# Editing an antibody against a dolphin galectin

The surface this antibody covers is a stretch of beta sheet and its surrounding loops, where tryptophans and a histidine sit among acidic and basic side chains. It belongs to a galectin, a sugar-binding protein, from the oceanic dolphin family Delphinidae.

Target sequence: MPPVYTLPHKISPVNGFEVGTVLRIRGVVPKDAARFYINLLCSDDPDSDIVLHFNPRLDESSVVMNTWKCGEWGLEELGFGPAFQRGERFDMLIIAQKDGFQVVIGDEEYHHYRYRISPERAFRCEVGGDVQLEFVKLF

Starting antibody Fv: VH: QVQLVQSGAEVKKPGASVKVSCKAFGYTFLNVRMHWVRQAPGQGLEWVGWINPYVGKTNYAQKFQGRVTMTRDTSISTAYMELSRLRSDDTAVYYCARLDDPDNIENQRAYWGQGTMVTVSS VL: DIQMTQSPSSVSASVGDRVTIACRASQSVNSYLNWYQQRPGKAPQLLIYAASSLASGVPSRFSGSGSGTDFTLTINSLQPEDFATYYCQQARSTPLTFGGGTKLEIK

In silico complex, binder last:
Amino acid sequence: MPPVYTLPHKISPVNGFEVGTVLRIRGVVPKDAARFYINLLCSDDPDSDIVLHFNPRLDESSVVMNTWKCGEWGLEELGFGPAFQRGERFDMLIIAQKDGFQVVIGDEEYHHYRYRISPERAFRCEVGGDVQLEFVKLF
Amino acid sequence: QVQLVQSGAEVKKPGASVKVSCKAFGYTFLNVRMHWVRQAPGQGLEWVGWINPYVGKTNYAQKFQGRVTMTRDTSISTAYMELSRLRSDDTAVYYCARLDDPDNIENQRAYWGQGTMVTVSS
Amino acid sequence: DIQMTQSPSSVSASVGDRVTIACRASQSVNSYLNWYQQRPGKAPQLLIYAASSLASGVPSRFSGSGSGTDFTLTINSLQPEDFATYYCQQARSTPLTFGGGTKLEIK
């Protein structure tokens, strides 16, 4: 059987997210899912800055994206469309580009998130919430 | 200091509409969703919906879909809730509220307006 | 929609007493459960978030516990200002839903 991922799942890239770094995530959205998240974090501290908070919300039919910086959330960026649906599998990429993260879902460009915190400060990736992970890798 | 200041009490007849305003002070209005919650006399709290003040997107409880419209004027940091085709059971205090997302784990905050009494009677 | 059930609907107690209020969700809300205090004629105020975390400025006599579907608010050594109505609220998914409230009255 495929390995069971214990949530939250954590990955620690050695040099942060340098330009060209790709995070690939495959999983299944549970039939009763409300929300799940992918956090690119600066550190292991509970109050770490969050370079990218990527938060699919099945209960709102949208994806919320934001940055936690110096104790405050910034301006929400919203993604729409049927990128994540209850009971369905997804395959996505978060690609560190020169000026932002390019999010790709199911081979379609989904959203470009311009950097608010340098991606080289993202020393930890955490995936949690209402999701069943099948694959998480950095390339 | 965060503060939400609402418009004054309203008395309406059945079938009319009411528009309640909520002016925000002390934070970046565009960054945070505005929620509306009502409370009928002697009753509990009932969520009406939210508006994202930056893009204007809304999300309404199914019960109010088709009768409620939430808008905002970003130039004066003010959110609005309009409820149409009023019925006697719409009599309630209507609150605007800033409710931080649950993923703000270390310092969740909630700020409520003072409430606006809307009375619907013939 | 997630239904929230509170018990008891009211309780009479004296200053200095310990009071426990229960809240049950119709399906798991993980730890996304808030508690509010509402004094007569006033807006609700956040007491507890994430099931057990005290909001800023809330006295330590308030505590919350639970996860999943069953949650408890405890008030140790009641003070005169604690006589109010208390609401639980789930924040896992929209529509946001509240318990029916528990009115805490002075004996």

Binder residues are marked HC (heavy chain) or LC (light chain) and numbered sequentially along each chain; unmarked residues are the target's. Both the structures and the verdicts on binding were computed, not measured. Each design was made from the best so far, called the parent, and compared with it.

## HC R33K

Swapping arginine for lysine in CDR-H1, HC R33K lowered the predicted affinity. HC Arg33 had formed salt bridges with the target's Glu60 and Glu76, despite lying near the positive Arg57. The variant could not be placed reliably. Lysine keeps the charge, but probably bridges these acids less well than arginine's broad guanidinium group.

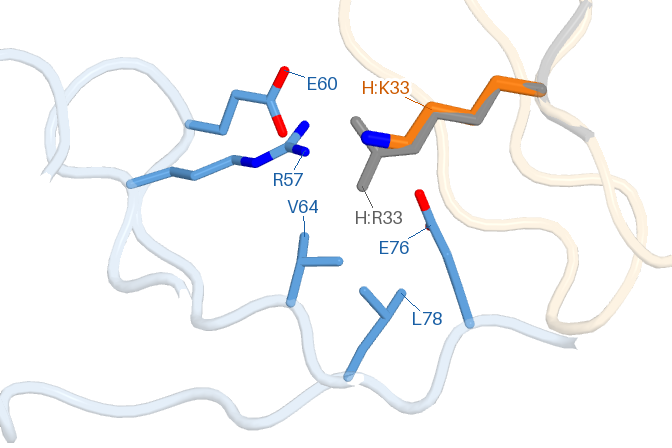
HC R33K laid onto the parent's pose, with the old side chain gray, the new one orange, and target Arg57, Glu60, Val64, Glu76 and Leu78 blue. Here and below, any dashes link polar atoms that lie close in one sampled model; a bond that most other predictions lack is treated as absent in the text.

## HC N104F

With HC N104F in CDR-H3, the design was predicted to bind more tightly and became the parent. The asparagine had made no consistent contact, whereas the phenylalanine rested against His53, suggesting a gain from aromatic packing. HC Arg109 also acquired a hydrogen bond to the Gly71 backbone.

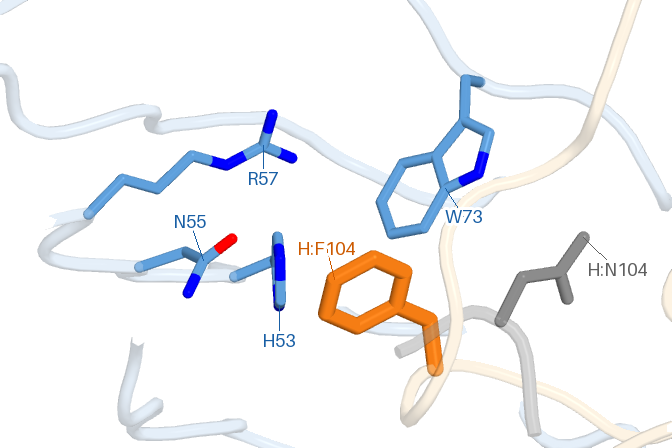
HC N104F near His53, Asn55, Arg57 and Trp73, with the old binder laid onto the new pose.

## HC F104L

HC F104L was inferior by the score, so the phenylalanine stayed. Leucine is hydrophobic too, but may be a poor substitute for a flat ring against His53. No dependable structure was available to check that reading.

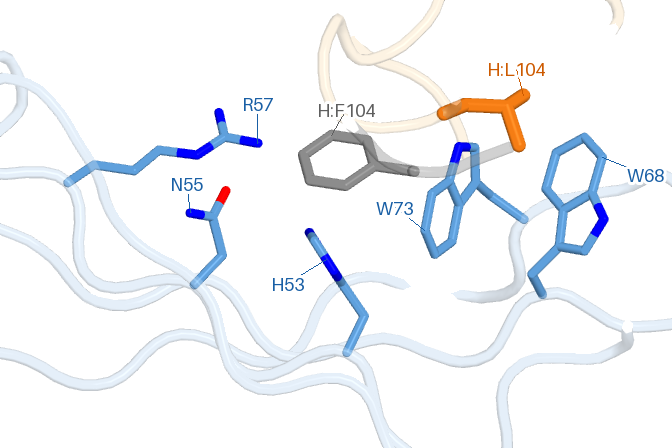
HC F104L with His53, Asn55, Arg57, Trp68 and Trp73.

## HC I105P

One position along CDR-H3, HC I105P made the design far less likely to bind, by the model. The isoleucine had leaned on Trp68, while the variant's binding mode was uncertain. Proline restricts the backbone and removes its amide hydrogen, which this parent may have been unable to accommodate.

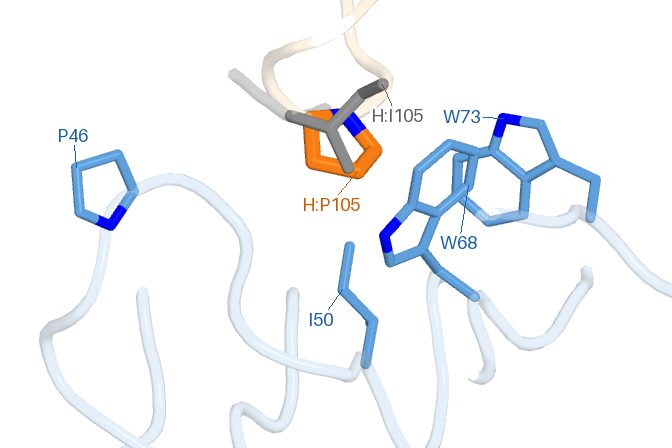
HC I105P with Pro46, Ile50, Trp68 and Trp73.

## HC V32Y

Predicted affinity was higher with HC V32Y, and this CDR-H1 edit was kept. Valine had no lasting contact with the target. Tyrosine hydrogen-bonded to Glu72 and the Trp73 backbone and packed against Trp73, so its reach, ring and polarity all seemed to suit this loop. Elsewhere, LC Thr94 lost hydrogen bonds to Asp59.

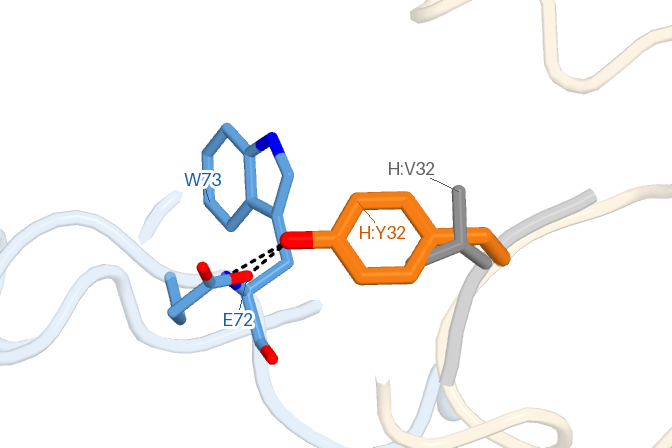
HC V32Y beside Glu72 and Trp73.

## HC R33G

The HC R33G design was predicted to bind far more weakly and was set aside. It yielded no trustworthy complex, but glycine has no side chain to pair with Glu60 and Glu76, making the loss of those salt bridges a likely cause.

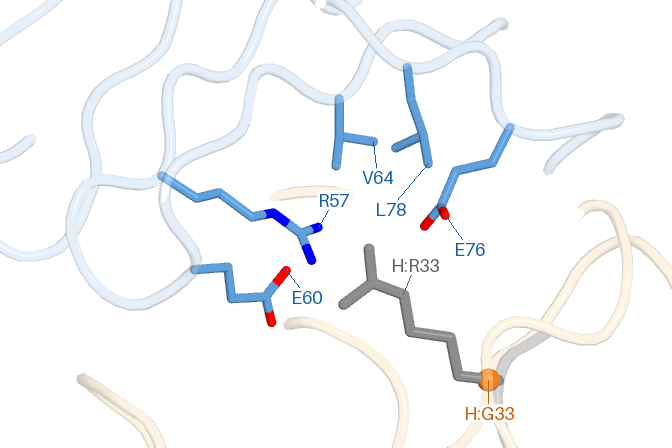
HC R33G laid onto the parent's pose, near Arg57, Glu60, Val64, Glu76 and Leu78.

## LC T94Y

In CDR-L3, LC T94Y left predicted affinity about the same and was not kept. The threonine had only grazed Asp59; tyrosine packed against Asp59 and Glu60 and hydrogen-bonded to Arg35. HC Asp101 gained a salt bridge to Arg35, while LC Ser93 lost contact with Asp59. The added contacts brought no clear benefit.

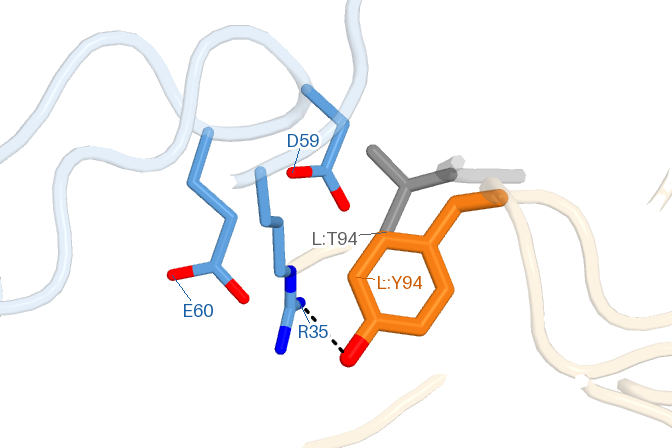
LC T94Y with Arg35, Asp59 and Glu60.

## HC D101E

HC D101E, in CDR-H3, scored about level with the parent, which stayed. The longer acid retained the salt bridge to Arg57 and also reached Arg35, while its like-charged neighbor changed from Glu76 to Glu60. LC Tyr32 gained a hydrogen bond to Asp130, but LC Arg92 lost its salt bridge there, and HC Asn31 and LC Ser93 lost packing. Gains and losses may have canceled.

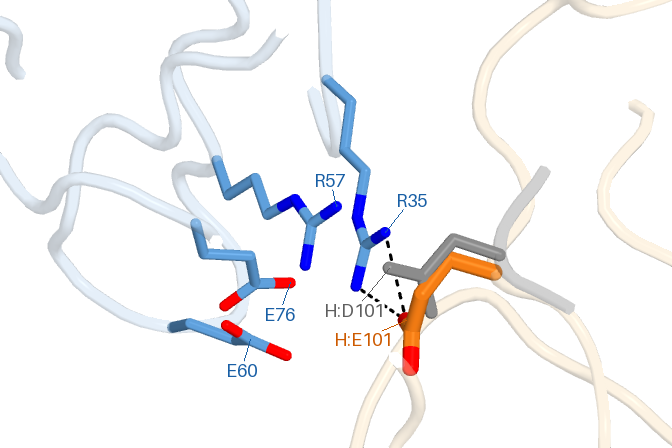
HC D101E among Arg35, Arg57, Glu60 and Glu76.

## HC R33L and HC D101T

Together, HC R33L and HC D101T were predicted to bind far worse. They removed the charges that had paired with Glu60, Glu76 and Arg57, and no convincing pose emerged. The earlier edits at HC position 33 make the arginine a suspect, although this design did not separate the two.

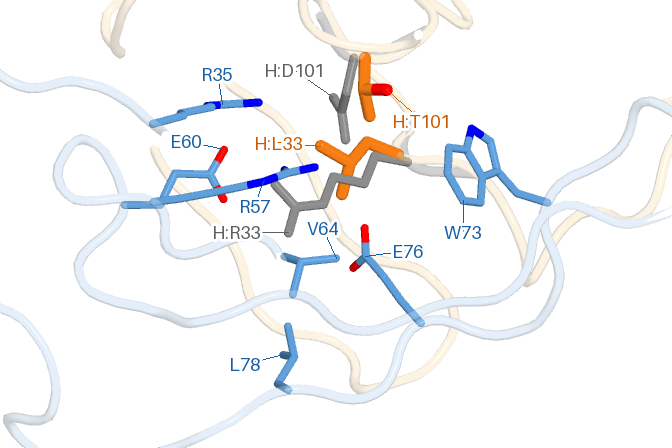
HC R33L and HC D101T laid onto the parent's pose, near residues including Arg35, Arg57, Glu60 and Glu76.

## HC I105P

Applied to the current parent, HC I105P was superior by the score and was carried forward. Isoleucine had contacted Trp68 and Trp73; proline kept only Trp68, while LC Thr94 regained its hydrogen bonds to Asp59.

The local contacts do not explain the reversal. This parent differed from the one in the earlier attempt only by HC V32Y, so the tyrosine may have anchored a pose that suited a stiffer CDR-H3.

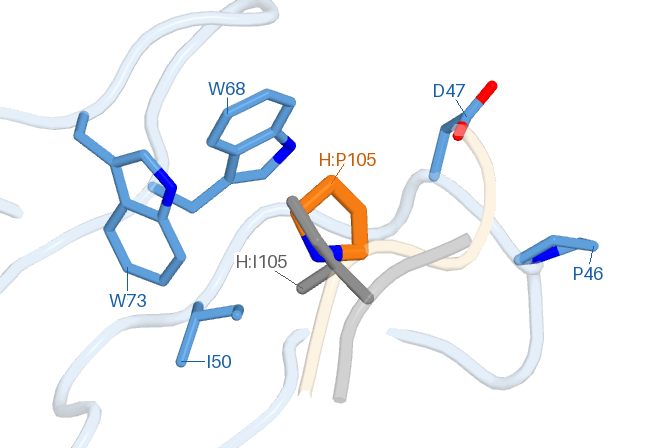
HC I105P with Pro46, Asp47, Ile50, Trp68 and Trp73.

## HC N52V and HC D101T

Predicted binding hardly moved when HC N52V in CDR-H2 was combined with HC D101T, and neither was kept. The asparagine's hydrogen bond to Glu76 and the aspartate's salt bridge to Arg57 gave way to glancing contacts, while HC Arg33 gained packing against Glu76. Both polar links appeared dispensable here, pointing further toward HC R33L as the cause of the earlier pair's large drop.

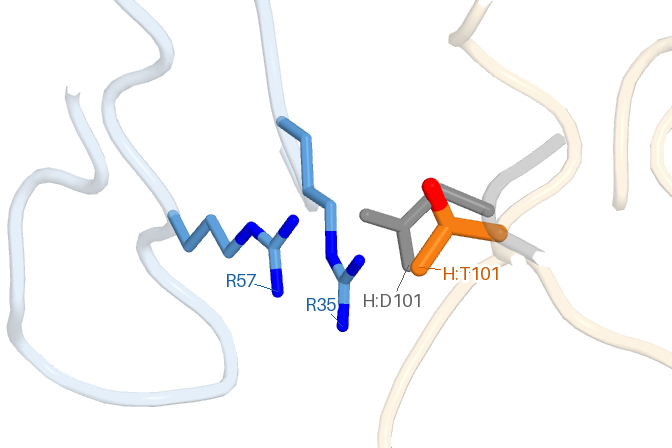
HC D101T with Arg35 and Arg57.

## HC Y54G and HC F104N

The design carrying HC Y54G and HC F104N was more likely to bind, by the model, and became the parent. In CDR-H2, glycine barely reached Leu75, where tyrosine had packed. HC Phe104 had by now only brushed Asn39, Ile50 and Trp73, whereas the restored asparagine lay against Trp68 and hydrogen-bonded to Trp73.

HC Asn31 also gained a hydrogen bond to the Leu75 backbone, and HC Glu106 reached Asp47. Intervening edits may have changed what suited HC position 104, but neither edit can be credited alone.

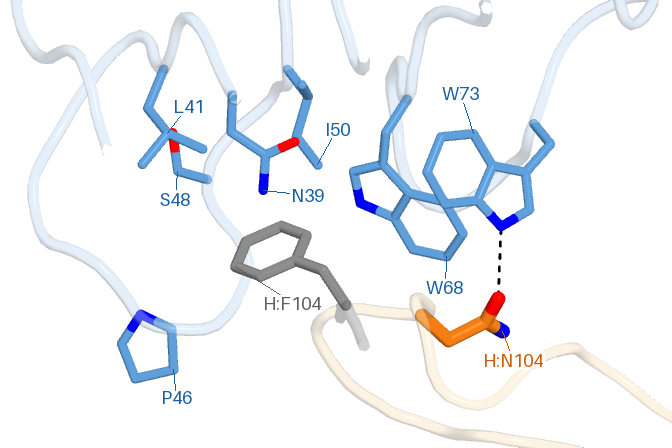
HC F104N among residues including Asn39, Ile50, Trp68 and Trp73.

## HC N104L and LC T94Y

Pairing HC N104L with LC T94Y gave lower predicted affinity. Leucine touched Trp68 and Trp73 but could not supply asparagine's hydrogen bond. Of the threonine's bonds to Asp59, tyrosine kept only that made by its own backbone. HC Asp103 and HC Glu106 also lost packing against His53 and Asp47, respectively. Lost hydrogen bonding at either edited site could have contributed.

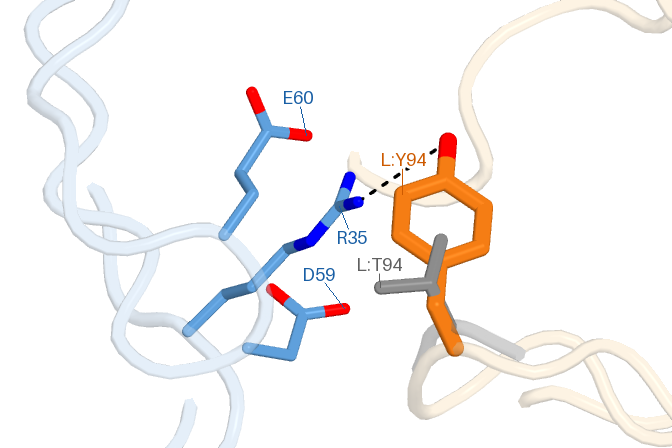
LC T94Y beside Arg35, Asp59 and Glu60.

## HC Y32F

HC Y32F removed just a hydroxyl, and the design was predicted to bind more weakly. Tyrosine's hydrogen bonds and packing dwindled to faint contact with Glu72 and Trp73. The hydroxyl probably helped seat the ring, and the tyrosine stayed.

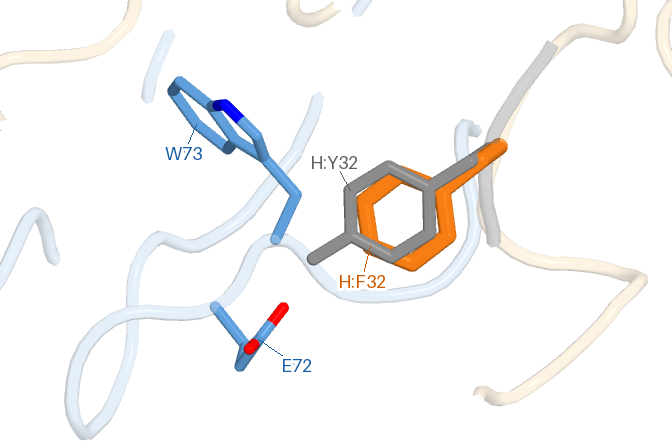
HC Y32F beside Glu72 and Trp73.

## HC E106D

Shortening a CDR-H3 acid with HC E106D made little difference to the score, so the parent stood. Glutamate had lain against Pro46 and Asp47, while aspartate made no persistent contact, suggesting that this packing contributed little.

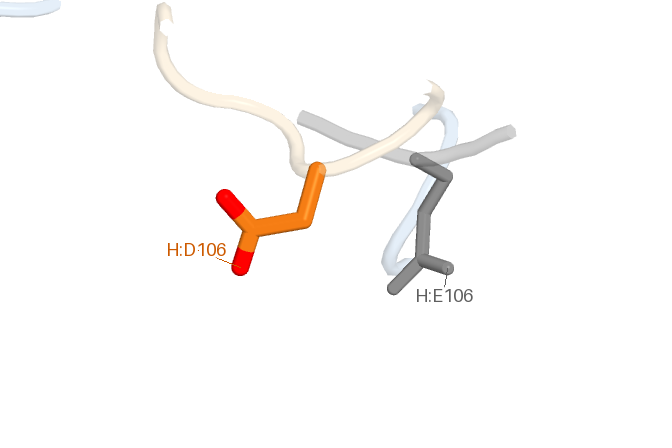
HC E106D with the old binder laid onto the new pose and no target residue close enough to draw.

## The final design

The best design overall came from the HC Y54G and HC F104N pair and was predicted to bind far better than the start. With HC position 104 back to asparagine, its net edits were HC V32Y, HC Y54G and HC I105P. Its interface was modeled with confidence.

Final sequence: VH: QVQLVQSGAEVKKPGASVKVSCKAFGYTFLNYRMHWVRQAPGQGLEWVGWINPGVGKTNYAQKFQGRVTMTRDTSISTAYMELSRLRSDDTAVYYCARLDDPDNPENQRAYWGQGTMVTVSS VL: DIQMTQSPSSVSASVGDRVTIACRASQSVNSYLNWYQQRPGKAPQLLIYAASSLASGVPSRFSGSGSGTDFTLTINSLQPEDFATYYCQQARSTPLTFGGGTKLEIK

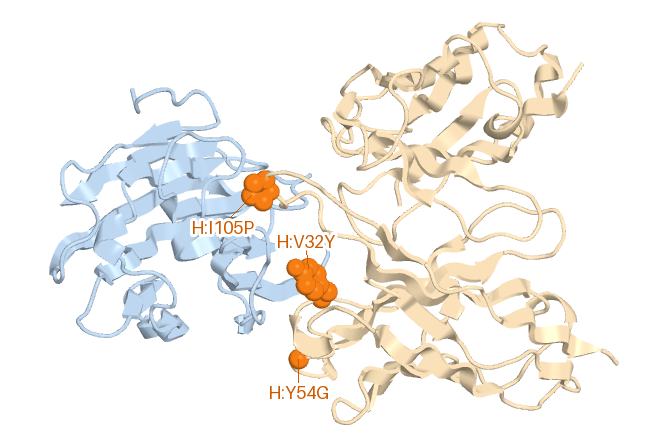
The final complex, with the target pale blue, the binder pale orange and side chains that differ from the start as orange spheres.

## What this target wants

The predictions favored an interface anchored by CDR-H1: arginine at HC position 33 to bridge Glu60 and Glu76, and tyrosine at HC position 32, hydroxyl included, to engage Glu72 and Trp73.

In CDR-H3, they favored HC Pro105 against Ile50 and Trp68, but only once HC Tyr32 was present. HC Asn104, hydrogen-bonded to Trp73, was favored jointly with HC Gly54. On the light chain, LC Thr94 bonded to Asp59 and LC Arg92 paired with Asp130, though neither was shown to be essential. HC positions 52, 101 and 106 tolerated the substitutions tried when HC Arg33 was intact.

The predictions argued against replacing HC Arg33, even with lysine, stripping the hydroxyl from HC Tyr32, or putting leucine at HC position 104.